# Antibody substitutions against a HEAT repeat protein

The target is a HEAT repeat domain-containing protein from Dehalococcoides.

Target sequence: MGKSSVPYLVAKLDEYQGDALWESVKALSRIGDASSAGALVKLLSHEVSDIRWLASLGLIKIGKEGVKPLLRALSLSDARSPLLREEAHHVLTGLRDKQLKNSLSGVIKALESNSPRSDAPVAAEEALVKLKF

Starting antibody Fv, with heavy (H:) and light (L:) chains each numbered sequentially: VH: QVQLQESGPGLVKPSQTLSLTCSFSGFSLSTIGTGVGWIRQPSGKGLEWLAHISSRGGTYYNPSLKSRLTISKDTSKNQVSLKITSVTAADTAVYFCARFTRPLQALDSWGQGTLVTVSS VL: DIQMTQSTSSLSASVGDRVTITCRASQSDIFGVNWYQQKPGKAVKLLIYWTDDLQSGVPSRFSGSGSGTDYTLTISSLQQEDFATYFCQQFYRLRFTFGQGTKLEIK

All structures and changes in binding described here are computed predictions, not experimental observations.

## 1. L:I30L

What happens when leucine replaces isoleucine in CDR-L1?

L:I30L ranks far lower than the starting design, which remains the running best. The isoleucine rests against target L57 and K61, whereas the mutant cannot be placed reliably on the target. Moving the side chain's branch point may spoil the fit in this setting.

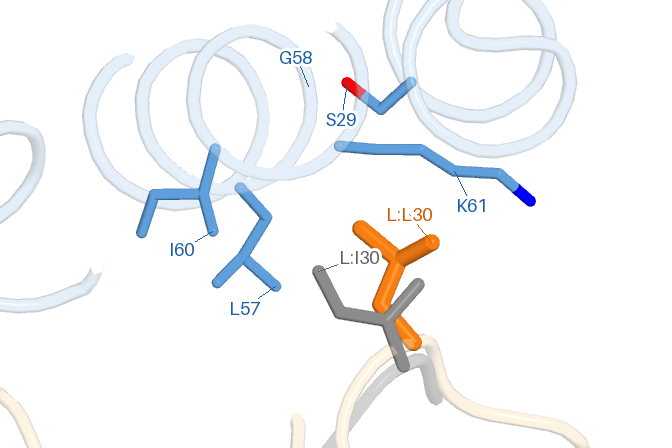
L:I30L near target L57 and K61, with the old side chain gray, the new one orange and target residues blue. In every panel, a dashed line is a polar contact in that particular model; the text counts only contacts that most of the models share.

## 2. L:F91S

Can serine stand in for phenylalanine in CDR-L3?

Predicted affinity decreases with L:F91S, so it is dropped. The phenylalanine lies against target W53, and with serine the binding arrangement becomes uncertain. A small polar group probably cannot replace the contact between two aromatic rings.

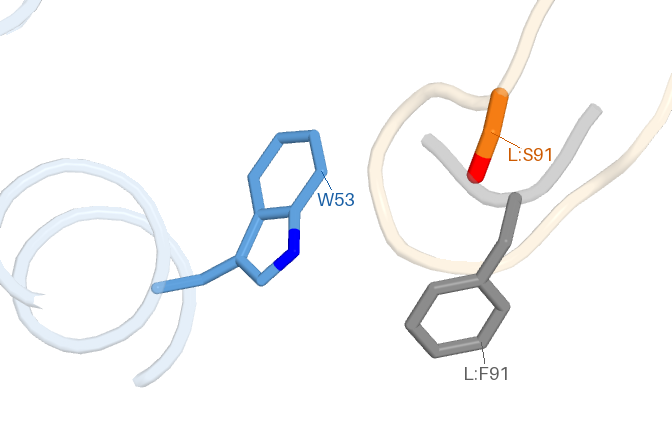
L:F91S beside target W53.

## 3. L:P103G's heavy-chain position, H:P103G

How does CDR-H3 respond to exchanging proline for glycine?

H:P103G ranks higher and becomes the running best. Proline presses on target T93, while glycine only grazes H90, T93 and G94. Elsewhere, H:Q105 and the backbone of H:R102 gain hydrogen bonds to target H90, and L:D29 forms a salt bridge with target K26. L:F31 loses contact with target I60, as does L:L94 with target S49. Glycine's flexibility may let its neighbors settle around H90.

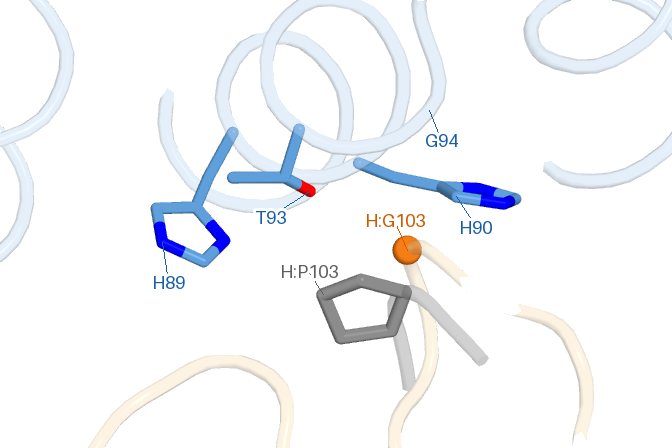
H:P103G with target H90, T93 and G94.

## 4. H:Q105T

Does threonine serve in place of the CDR-H3 glutamine?

H:Q105T is predicted to be strongly deleterious and is discarded. Glutamine hydrogen-bonds to target W53 and H90, but the mutant yields no dependable complex. Threonine, though polar, may be too short to reach either partner.

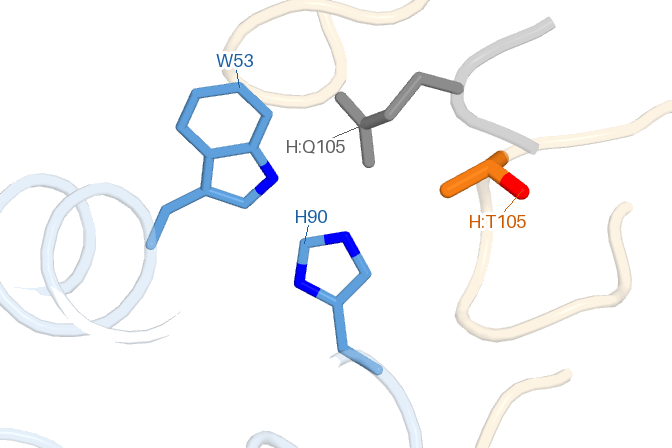
H:Q105T with target W53 and H90.

## 5. H:G33M

What follows from putting methionine at a glycine in CDR-H1?

H:G33M underperforms by a wide margin in silico, so glycine stays. It just brushes target H89, and the mutant's position on the target is unresolved. There may be no room for a long side chain here.

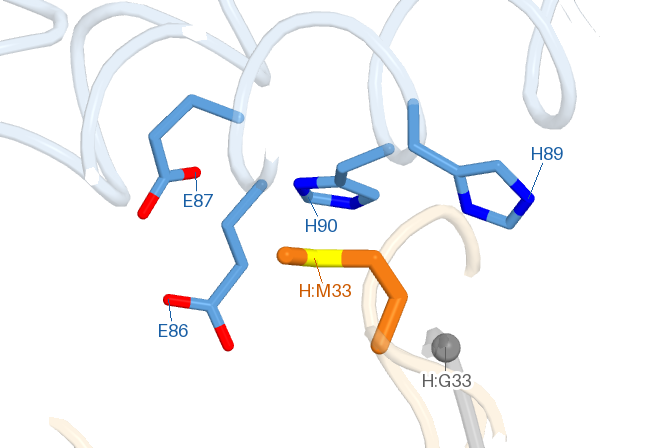
H:G33M near target E86, H89 and H90.

## 6. H:R102N

How does asparagine compare with arginine at this CDR-H3 position?

H:R102N ranks lower and is not kept. Arginine forms salt bridges with target E86 and E87. Asparagine preserves the packing and backbone hydrogen bond with target H90, but gives up both bridges and a further hydrogen bond to H90. Those losses plausibly account for the decline in this background.

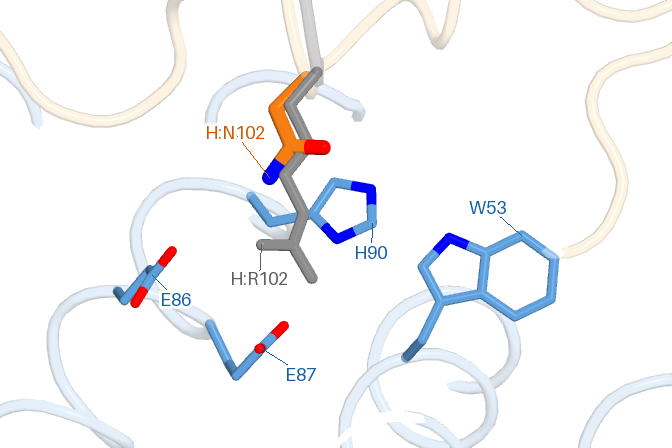
H:R102N with target E86, E87 and H90.

## 7. L:I30L

What does leucine in CDR-L1 do now that H:P103G is present?

This time L:I30L is predicted to be beneficial, and it joins the running best. The isoleucine no longer has a stable target partner, whereas leucine nestles against target S29, R30 and L57. Contacts of L:F31 with target L54 and of L:Y92 with target W22 disappear. Only H:P103G separates this mutant from the first, so it may shift the binder enough for leucine to fit.

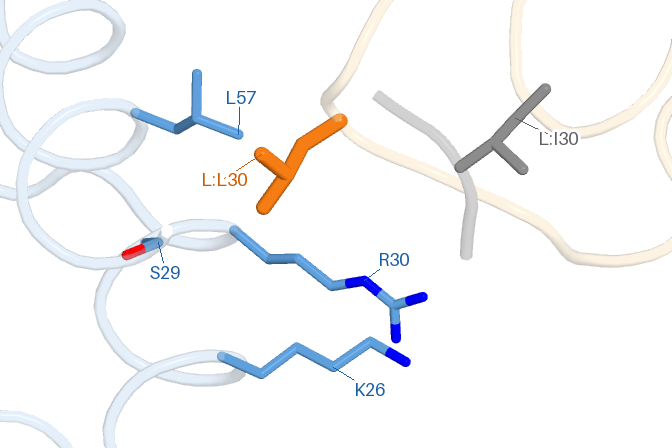
L:I30L near target S29, R30 and L57, with the previous binder superimposed on the new pose.

## 8. H:I32P

What is the effect of proline in place of the CDR-H1 isoleucine?

Predicted affinity decreases sharply, and H:I32P is rejected. Isoleucine touches target E86, H89 and E112. Proline retains the last two and adds a backbone hydrogen bond to H89, but loses E86, while H:Q105 loses its bond to target W53. The rigid ring may both cover less surface and distort the loop.

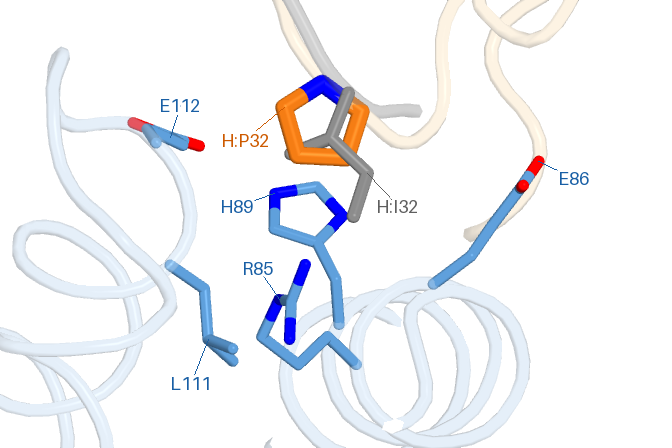
H:I32P with target E86, H89 and E112.

## 9. H:Q105I

How does a hydrophobic isoleucine fare at the CDR-H3 glutamine?

H:Q105I ranks far lower, leaving the running best unchanged. Glutamine hydrogen-bonds to target W53, which an isoleucine side chain cannot do, and no trustworthy placement emerges. Like threonine, isoleucine branches next to the backbone, a shape that may suit this site poorly.

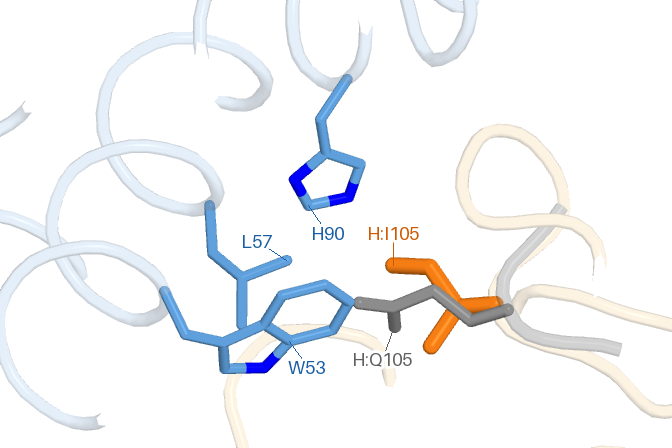
H:Q105I near target W53, L57 and H90.

## 10. H:R102N

With L:I30L in place, what comes of swapping the CDR-H3 arginine for asparagine?

H:R102N is now predicted to be roughly neutral, and arginine is retained. The salt bridges to target E86 and E87 vanish again. However, asparagine keeps the packing against target H90 and gains a backbone hydrogen bond to it, while H:T31 picks up target E112 and H:I32 picks up target L111. These additions may offset the lost bridges.

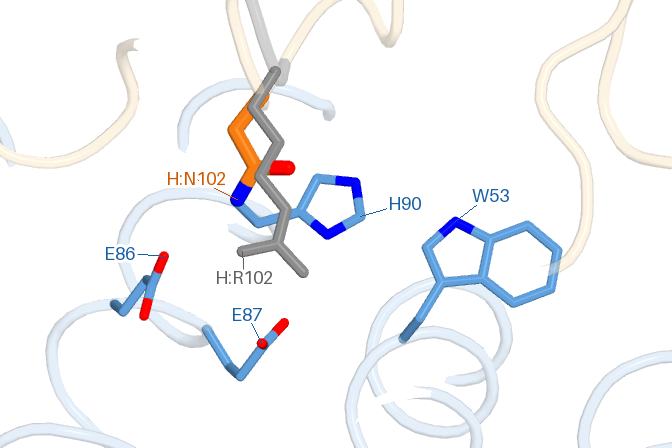
H:R102N beside target E86, E87 and H90.

## 11. H:G33S

Is a small serine interchangeable with the CDR-H1 glycine?

H:G33S greatly underperforms in silico and is set aside. Glycine has only a glancing contact with target H89, yet serine, like methionine, leaves the complex poorly defined. This suggests either very tight space or a backbone shape that favors glycine.

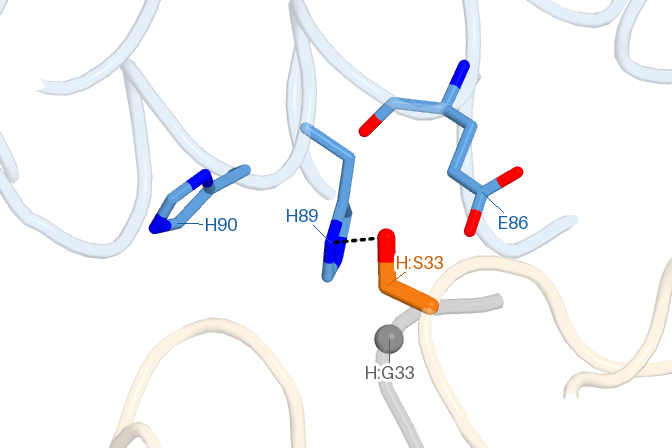
H:G33S near target E86, H89 and H90.

## 12. L:Y92K

What if lysine replaces tyrosine in CDR-L3?

L:Y92K is predicted to be highly deleterious, so tyrosine remains. Its ring leans on target W53, while the mutant has no well-defined binding mode. A flexible, charged chain is probably a poor substitute for that flat surface.

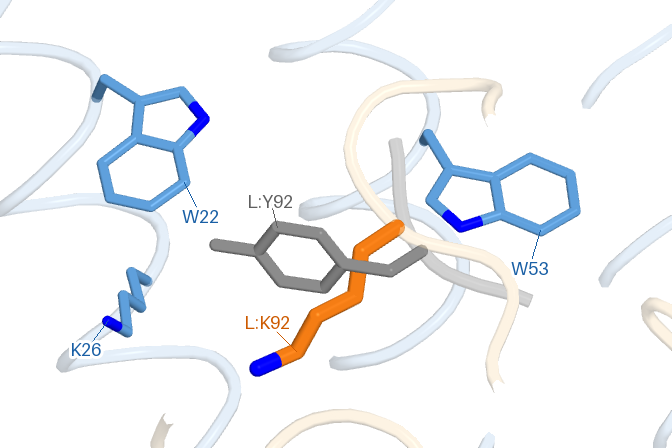
L:Y92K with target W22, K26 and W53.

## 13. L:W50E

How does trading the CDR-L2 tryptophan for glutamate affect the design?

L:W50E ranks lower and is not carried forward. Tryptophan lies against target L57 and R96. Glutamate keeps the R96 contact and adds a salt bridge to it, but loses L57. Elsewhere, H:R56 gains contact with target L83, and L:Y92 hydrogen-bonds to target K26. The large ring's packing appears to be worth more than these gains.

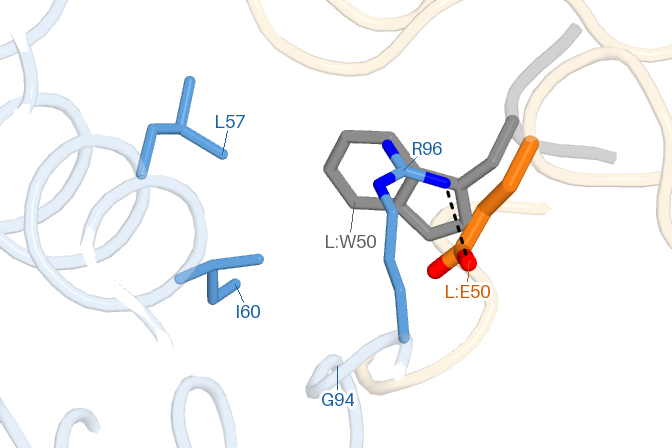
L:W50E near target L57, I60 and R96.

## 14. H:Q105E

What results when the CDR-H3 glutamine becomes glutamate?

Predicted affinity increases, making the H:Q105E mutant the running best. A hydrogen bond to target W53 gives way to one with target H90. Unlike threonine or isoleucine, glutamate preserves glutamine's length and shape, and its carboxylate may be a better partner for the histidine.

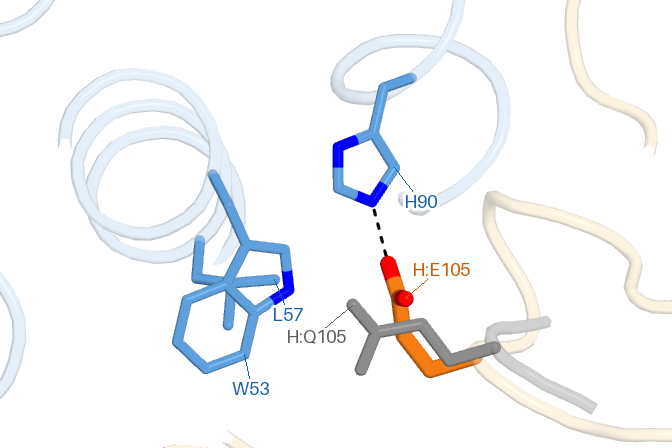
H:Q105E with target W53, L57 and H90.

## 15. H:G103M

How does methionine compare with the glycine introduced in CDR-H3?

H:G103M underperforms in silico, and glycine is kept. Glycine skims target H90, T93 and G94, whereas methionine sits against T93, as proline does in the starting design. Both rank below glycine, suggesting that small size or backbone freedom matters more than this contact.

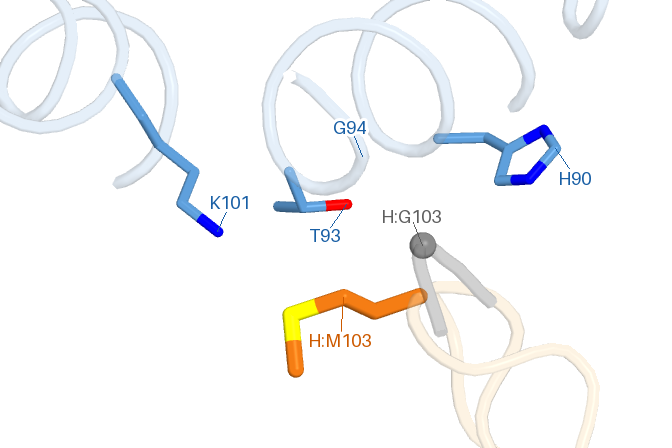
H:G103M near target H90, T93 and G94.

## What this target wants from a binder

The best design overall carries H:P103G, H:Q105E and L:I30L. It ranks far higher than the start, and its interface is predicted with confidence.

Final sequence: VH: QVQLQESGPGLVKPSQTLSLTCSFSGFSLSTIGTGVGWIRQPSGKGLEWLAHISSRGGTYYNPSLKSRLTISKDTSKNQVSLKITSVTAADTAVYFCARFTRGLEALDSWGQGTLVTVSS VL: DIQMTQSTSSLSASVGDRVTITCRASQSDLFGVNWYQQKPGKAVKLLIYWTDDLQSGVPSRFSGSGSGTDYTLTISSLQQEDFATYFCQQFYRLRFTFGQGTKLEIK

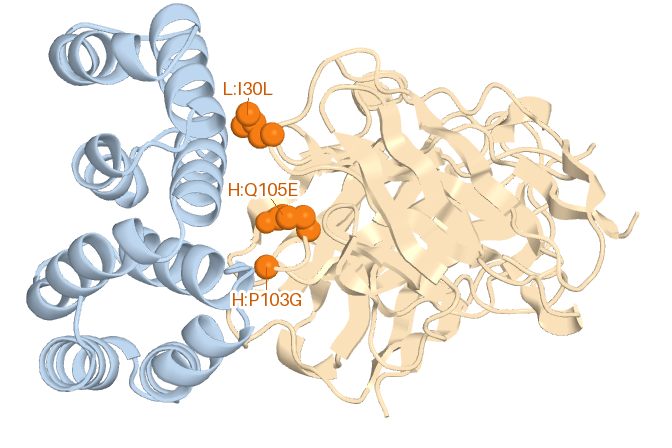
The final complex, with the target pale blue, the binder pale orange and side chains that differ from the start as orange spheres.

On the light chain, the predictions favor aromatic rings: L:F91 and L:Y92 against target W53, and L:W50 against target L57, I60 and R96. L:L30, beside target S29 and R30, is favored only once H:G103 is present. Modelled salt bridges also join L:R93 to target D50, L:D52 and L:D53 to target R96, L:D53 to target K98, and H:R56 to target E86, though no mutant tests them.

On the heavy chain, they favor hydrophobic H:I32 against target E86, H89 and E112, glycines H:G33 and H:G103, and the long polar H:E105 reaching target H90. H:R102 complements target E86 and E87, although its advantage over asparagine depends on the background.

The predictions argue against replacing the aromatic rings with small or charged groups, enlarging either glycine, exchanging H:I32 for proline, or putting a shorter, branched side chain in place of H:E105.